# Antibody Fv designs against a bacterial COQ10 START domain protein

The target is a bacterial coenzyme Q-binding protein COQ10 START domain-containing protein, possibly a single domain of it.

Target sequence (residues unprefixed): MEEQSHTEIVHASIDVCFQTIVDFEMYSKWFSGITAARLCESNPEAGTWTVAYELDMTLKTIRYTLAYKSEGLHELTWKLVEGDVADVAGSYTFRELGDGTTEATCSQAIEIGFWIPGPIKRTFERSALADSVREFKKAAESRARS

Starting Fv (heavy chain H: and light chain L:, each numbered sequentially): VH: EVQLQQSGPELVQPGASVKISCKTSGYASKVKSIHWVKQSHGKSLEWIGGINLIDGDTSYKQSFKDKATLTVDKSSSTAYMELNSLTSEDSAVYYCATPYLEYWGQGTLVTVSA VL: DILLTQSPAILSVSPGERVSFSCRASQSIEDFLHWFQQRINGSPRLLIEYASELESGIPSRFSGSGSGTDFTLTINSVESEDIADYYCQQDYSFPLTFGSGTKLEIK

Every structure and binding effect described here was predicted by computation rather than measured.

## The light chain and CDR-H1

H:Lys32His/L:Phe94Ala made predicted binding about the same, so the starting design remained the template, the best design so far. In CDR-H1, histidine kept lysine's backbone hydrogen bond to Gly113, and bonded to the backbone of Asp84 instead of Gly83. In CDR-L3, alanine lost Ile116 and Pro117 but still met Trp115, suggesting that the phenyl ring was dispensable.

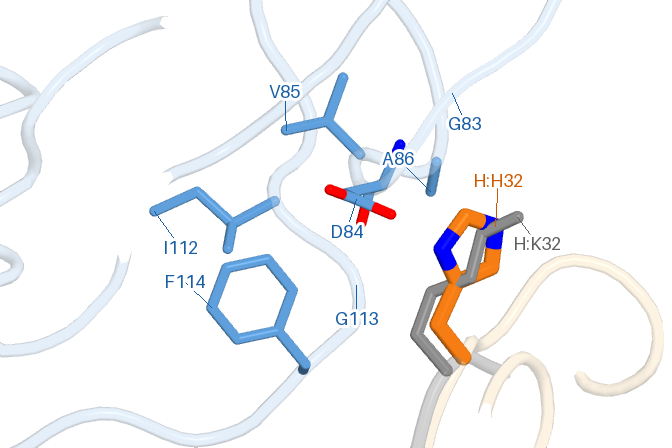
H:Lys32His near target Gly83, Asp84 and Gly113, with the old side chain gray, the new one orange and target residues blue. In every panel, a dashed line is a polar contact in that particular model; the discussion ignores those that don't recur across predictions.

With L:Tyr50Arg/L:Phe94Leu, the modeled interaction was essentially undisturbed, and the template stood. In CDR-L2, arginine gave up tyrosine's hydrogen bond to Lys121 and put a positive charge near Arg122. A new salt bridge from L:Glu30 to Arg122 may have compensated. Leucine, like alanine, reached only Trp115.

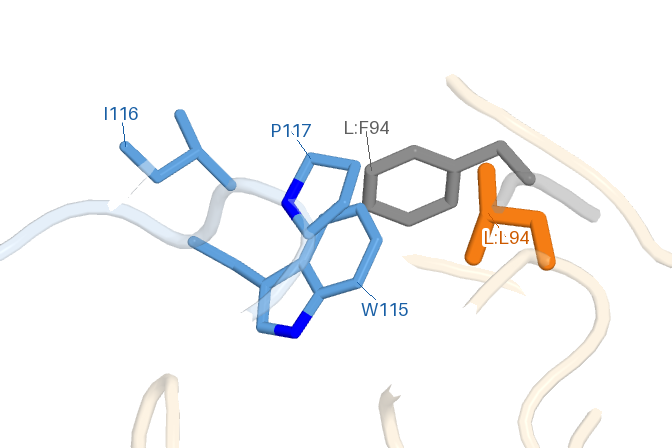
L:Phe94Leu with target Trp115, Ile116 and Pro117.

For predicted binding, L:Phe32Trp/L:Asp91Phe was severely detrimental and was dropped. L:Phe32 had covered Gly118, Pro119 and Arg122 on the target's helix, while L:Asp91 had hydrogen-bonded to Trp115 and, through its backbone, to Gly118. The mutant could not be placed reliably, so crowding by the larger side chains is only a guess.

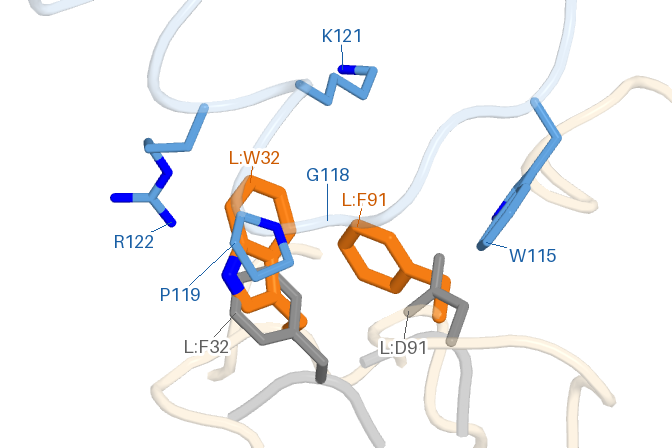
L:Phe32Trp/L:Asp91Phe with target Trp115, Gly118, Pro119 and Arg122.

When L:Tyr50Arg/L:Tyr92Val was applied, predicted binding went down, and the template was kept. Arginine again sat near Arg122, while valine only grazed Pro117 and Pro119, where tyrosine had rested against Pro119. Since L:Tyr50Arg had been tolerated with another partner, losing the favorable aromatic–proline contact was the likelier cause.

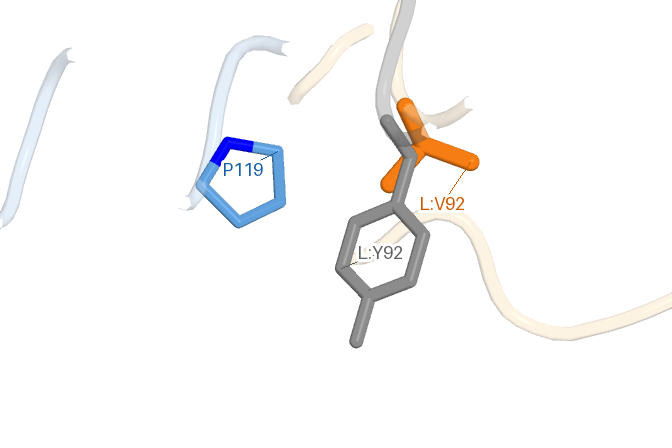
L:Tyr92Val beside target Pro119.

## CDR-H2 at target Lys60 and Asp84

Consider H:Asn52Phe/H:Ile54Ser. Relative to the template, predicted affinity was raised, and this mutant became the new template. Asparagine had scarcely reached Lys60, whereas phenylalanine lay against both Lys60 and Phe114. Serine turned isoleucine's glancing contact with Asp84 into a hydrogen bond. A ring suits lysine's hydrocarbon stem and a hydroxyl suits a carboxylate, so either replacement could have helped.

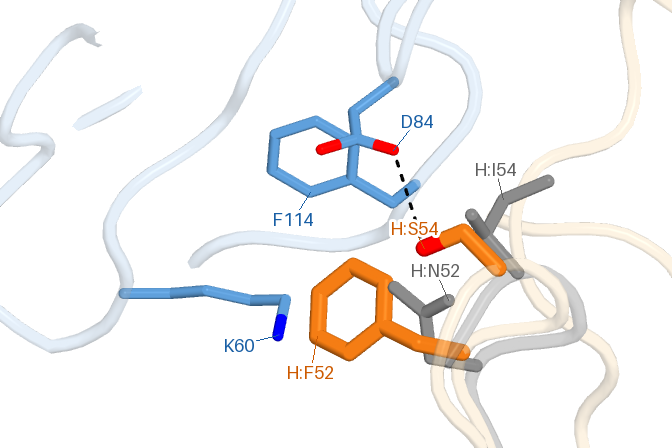
H:Asn52Phe/H:Ile54Ser with target Lys60, Asp84 and Phe114.

Modeled next was H:Val31His/H:Phe52Glu, which appeared to impair binding and was discarded. Histidine, like valine, merely brushed Gly113. Glutamate formed a salt bridge with Lys60 but lost Phe114, and the bridges from H:Asp55 and H:Asp57 to Lys60 disappeared. The added acid seemed to compete for a lysine that already had partners.

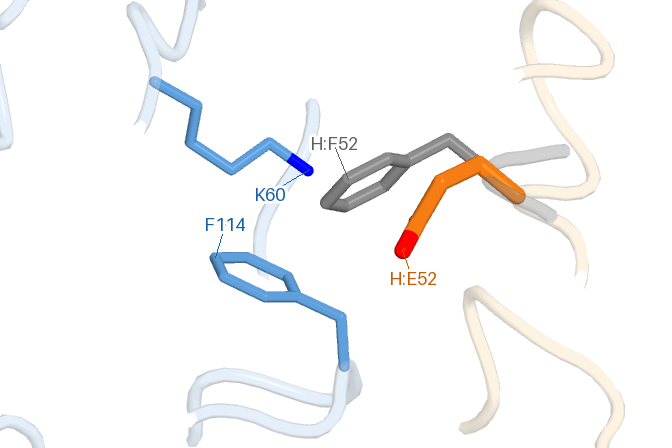
H:Phe52Glu with target Lys60 and Phe114.

## Around the target's Trp115 loop

L:Phe94Glu/L:Leu96Glu made no clear difference to predicted binding and was not adopted. Both glutamates still touched Trp115, though position 94 lost Ile116 and Pro117. H:Tyr100 lost its hold on Phe114, while H:Ser33 gained a backbone hydrogen bond to Gly113. This side of Trp115 apparently tolerated charge.

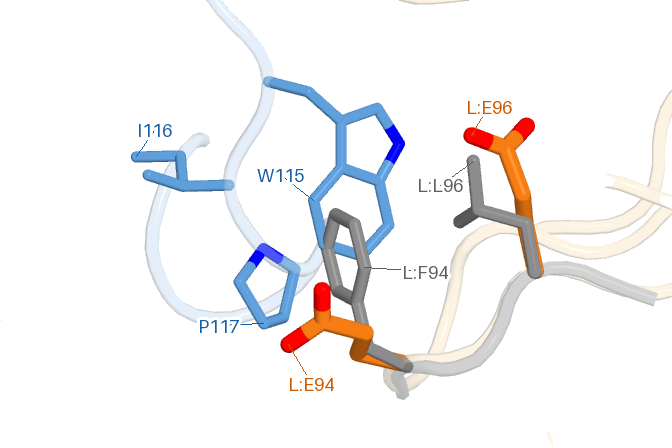
L:Phe94Glu/L:Leu96Glu with target Trp115, Ile116 and Pro117.

Under H:Lys30Arg/H:Ser33Asn, the computed interaction was largely undisturbed, leaving the template in place. Arginine kept the Ala86 contact and bridged both Asp87 and Glu111, where the template's lysine bridged only Glu111. Asparagine stayed against Phe114 and added a hydrogen bond to the Trp115 backbone. Lost Trp115 contacts from H:Leu101, L:Gln89 and L:Asp91 may have offset these gains.

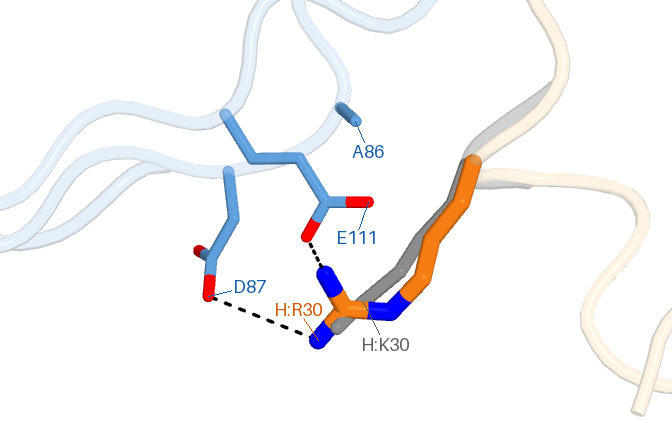
H:Lys30Arg with target Ala86, Asp87 and Glu111.

For predicted binding, H:Leu101Trp/L:Phe32Asn was roughly neutral and was not carried forward. In CDR-H3, tryptophan lost leucine's contact with Trp115 and found no lasting substitute. Asparagine kept Gly118 and Pro119 but released Arg122, which L:Tyr50 picked up. H:Ser33 gained hydrogen bonds to the Gly113 and Trp115 backbones, perhaps balancing the losses.

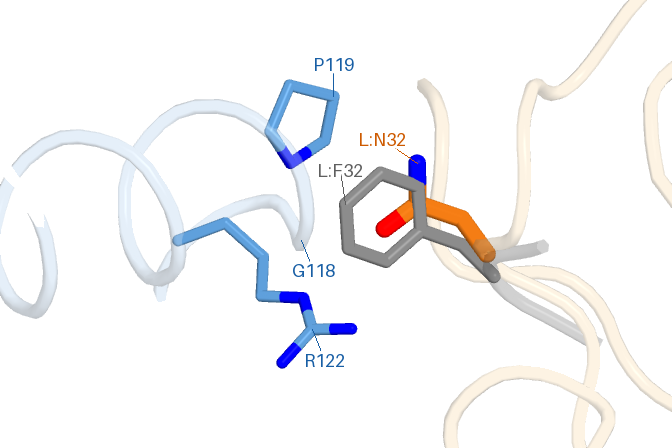
L:Phe32Asn with target Gly118, Pro119 and Arg122.

When H:Phe52Leu/H:Tyr100Trp was introduced, computed binding went down, so the template was retained. Leucine still met Lys60 and Phe114. Tryptophan still lay against Phe114, Trp115 and Lys121, but lacked tyrosine's hydrogen bonds to the Phe114 and Ile116 backbones. Losing the hydroxyl was a plausible cause, though the missing ring at H:52 could also have mattered.

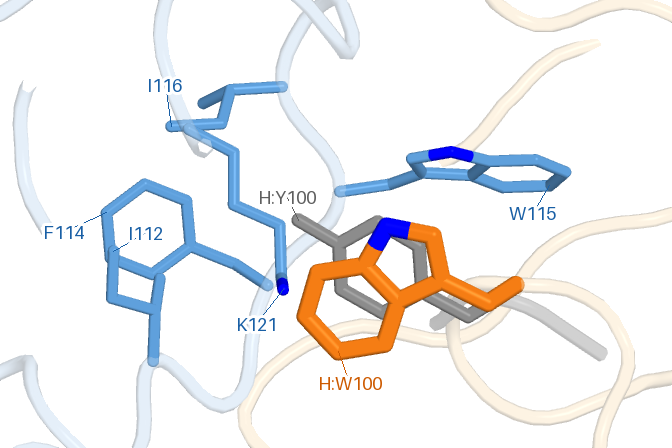
H:Tyr100Trp with target Phe114, Trp115, Ile116 and Lys121.

## Across the target's Asp84 and Trp115 loops

Take H:Ser54Asp/H:Pro99Arg. Predicted affinity was sharply lowered, and the mutant was set aside with no trustworthy model of its complex. Serine had hydrogen-bonded to Asp84, which aspartate would be expected to repel. Proline had sat against Phe114 and Trp115, where a long, charged arginine might fit poorly. The two effects could not be separated.

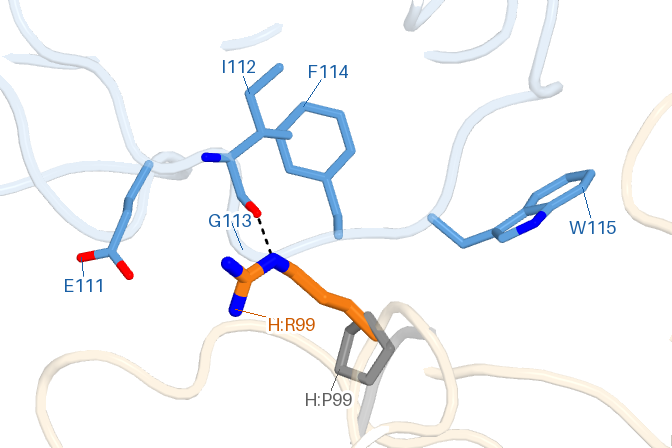
H:Pro99Arg near target Gly113, Phe114 and Trp115.

The next model carried H:Phe52Arg/H:Ser54Asn, which appeared to impair binding and left the template unchanged. Arginine still touched Lys60, but brought like charges together and lost Phe114. Asparagine bonded to the Gly83 backbone instead of Asp84. Together with the glutamate mutant, this suggested that H:52 was a poor place for either charge.

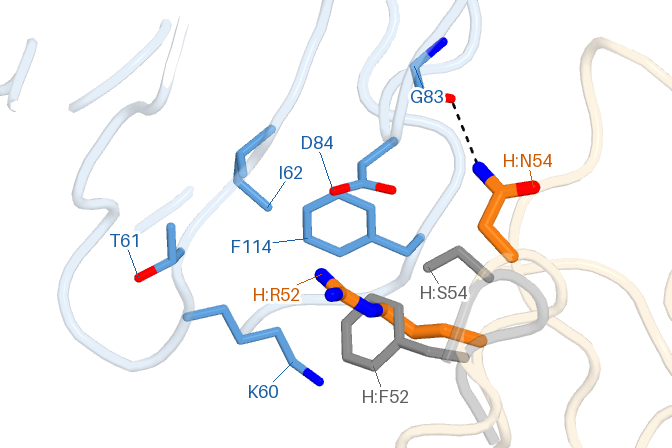
H:Phe52Arg/H:Ser54Asn with target Lys60, Gly83, Asp84 and Phe114.

H:Lys32Glu/L:Asp91Gly made predicted binding much weaker and was rejected. No dependable complex emerged. Lysine had spanned Gly83–Val85 and Gly113–Phe114, and glutamate there would put negative charge near Asp84, unlike the tolerated histidine. Glycine removed the aspartate side chain from Trp115 and may have loosened the backbone that bonded to Gly118.

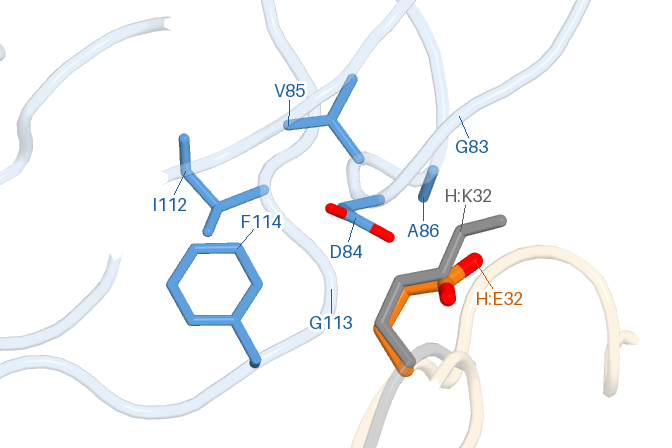
H:Lys32Glu with target Gly83, Asp84, Val85, Gly113 and Phe114.

Due to H:Pro99Phe/L:Phe32Met, the modeled interaction was badly undermined, and the template stayed. Both residues kept their predecessors' contacts, and phenylalanine added Gly113. However, H:Tyr100 lost its contact and backbone hydrogen bond with Phe114, and H:Leu101 left Trp115. Similar losses had been tolerated with L:Phe94Glu/L:Leu96Glu, so contacts did not explain the drop. Proline may have been needed to shape CDR-H3.

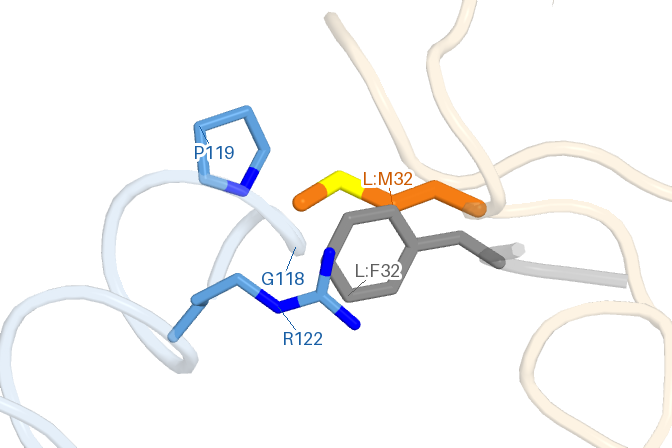
L:Phe32Met with target Gly118, Pro119 and Arg122.

For predicted binding, H:Ile34Leu/L:Phe94Met was beneficial, and it became the template. Neither residue at H:34 held a persistent target contact, and methionine kept Trp115 while giving up Ile116 and Pro117. Nearby, H:Ser33 gained hydrogen bonds to the Gly113 and Trp115 backbones and H:Tyr100 reached Ile112, although Trp115 lost H:Leu101, L:Gln89 and its hydrogen bond with L:Asp91. Leucine may have subtly repositioned CDR-H1, but the same H:Ser33 bonds had appeared in a neutral mutant, so the cause remained uncertain.

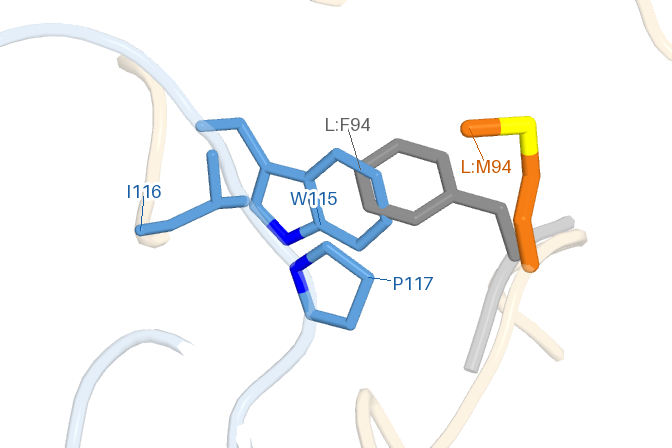
L:Phe94Met with target Trp115, Ile116 and Pro117.

## The resulting interface

The best design combined H:Asn52Phe/H:Ile54Ser with H:Ile34Leu/L:Phe94Met. It was predicted to bind far better than the starting Fv, with a confidently modeled interface.

Final sequence: VH: EVQLQQSGPELVQPGASVKISCKTSGYASKVKSLHWVKQSHGKSLEWIGGIFLSDGDTSYKQSFKDKATLTVDKSSSTAYMELNSLTSEDSAVYYCATPYLEYWGQGTLVTVSA VL: DILLTQSPAILSVSPGERVSFSCRASQSIEDFLHWFQQRINGSPRLLIEYASELESGIPSRFSGSGSGTDFTLTINSVESEDIADYYCQQDYSMPLTFGSGTKLEIK

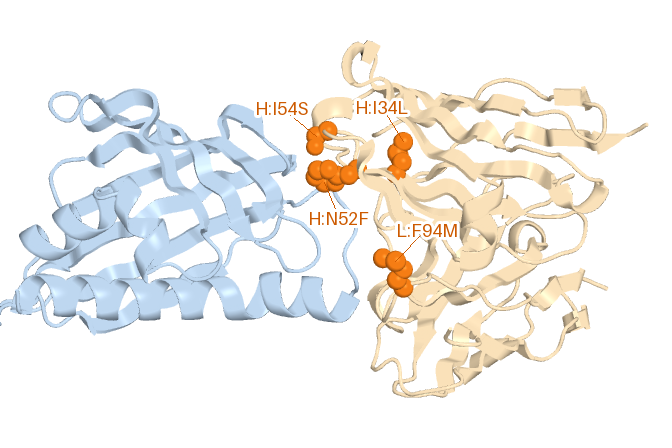
The whole final complex, with the target pale blue, the binder pale orange and side chains that differ from the start as orange spheres.

Replacements were tested in pairs, so preferences at single positions are inferences. The predictions favored enclosing the target's Gly113–Ile116 loop while hydrogen-bonding to its backbone, using H:Lys32, H:Ser33, H:His35, a compact H:Pro99 and the hydroxyl-bearing ring of H:Tyr100. Beside it, they favored an uncharged aromatic at H:52 against Lys60 and Phe114, and a small hydrogen-bond donor at H:54 for Asp84.

Around that core, the favored design paired opposite charges: a basic H:30 with Glu111, H:Asp55 and H:Asp57 with Lys60, and L:Asp31 with Arg122. It also kept L:Tyr92 against Pro119 and L:Asp91 with its backbone bonded to Gly118. L:94 was permissive, with methionine in the best design.

The predictions disfavored mutants with charge at H:52, acids facing Asp84 from H:32 or H:54, bulk at H:99, tryptophan at H:100, valine at L:92, or either replacement tried at L:Asp91.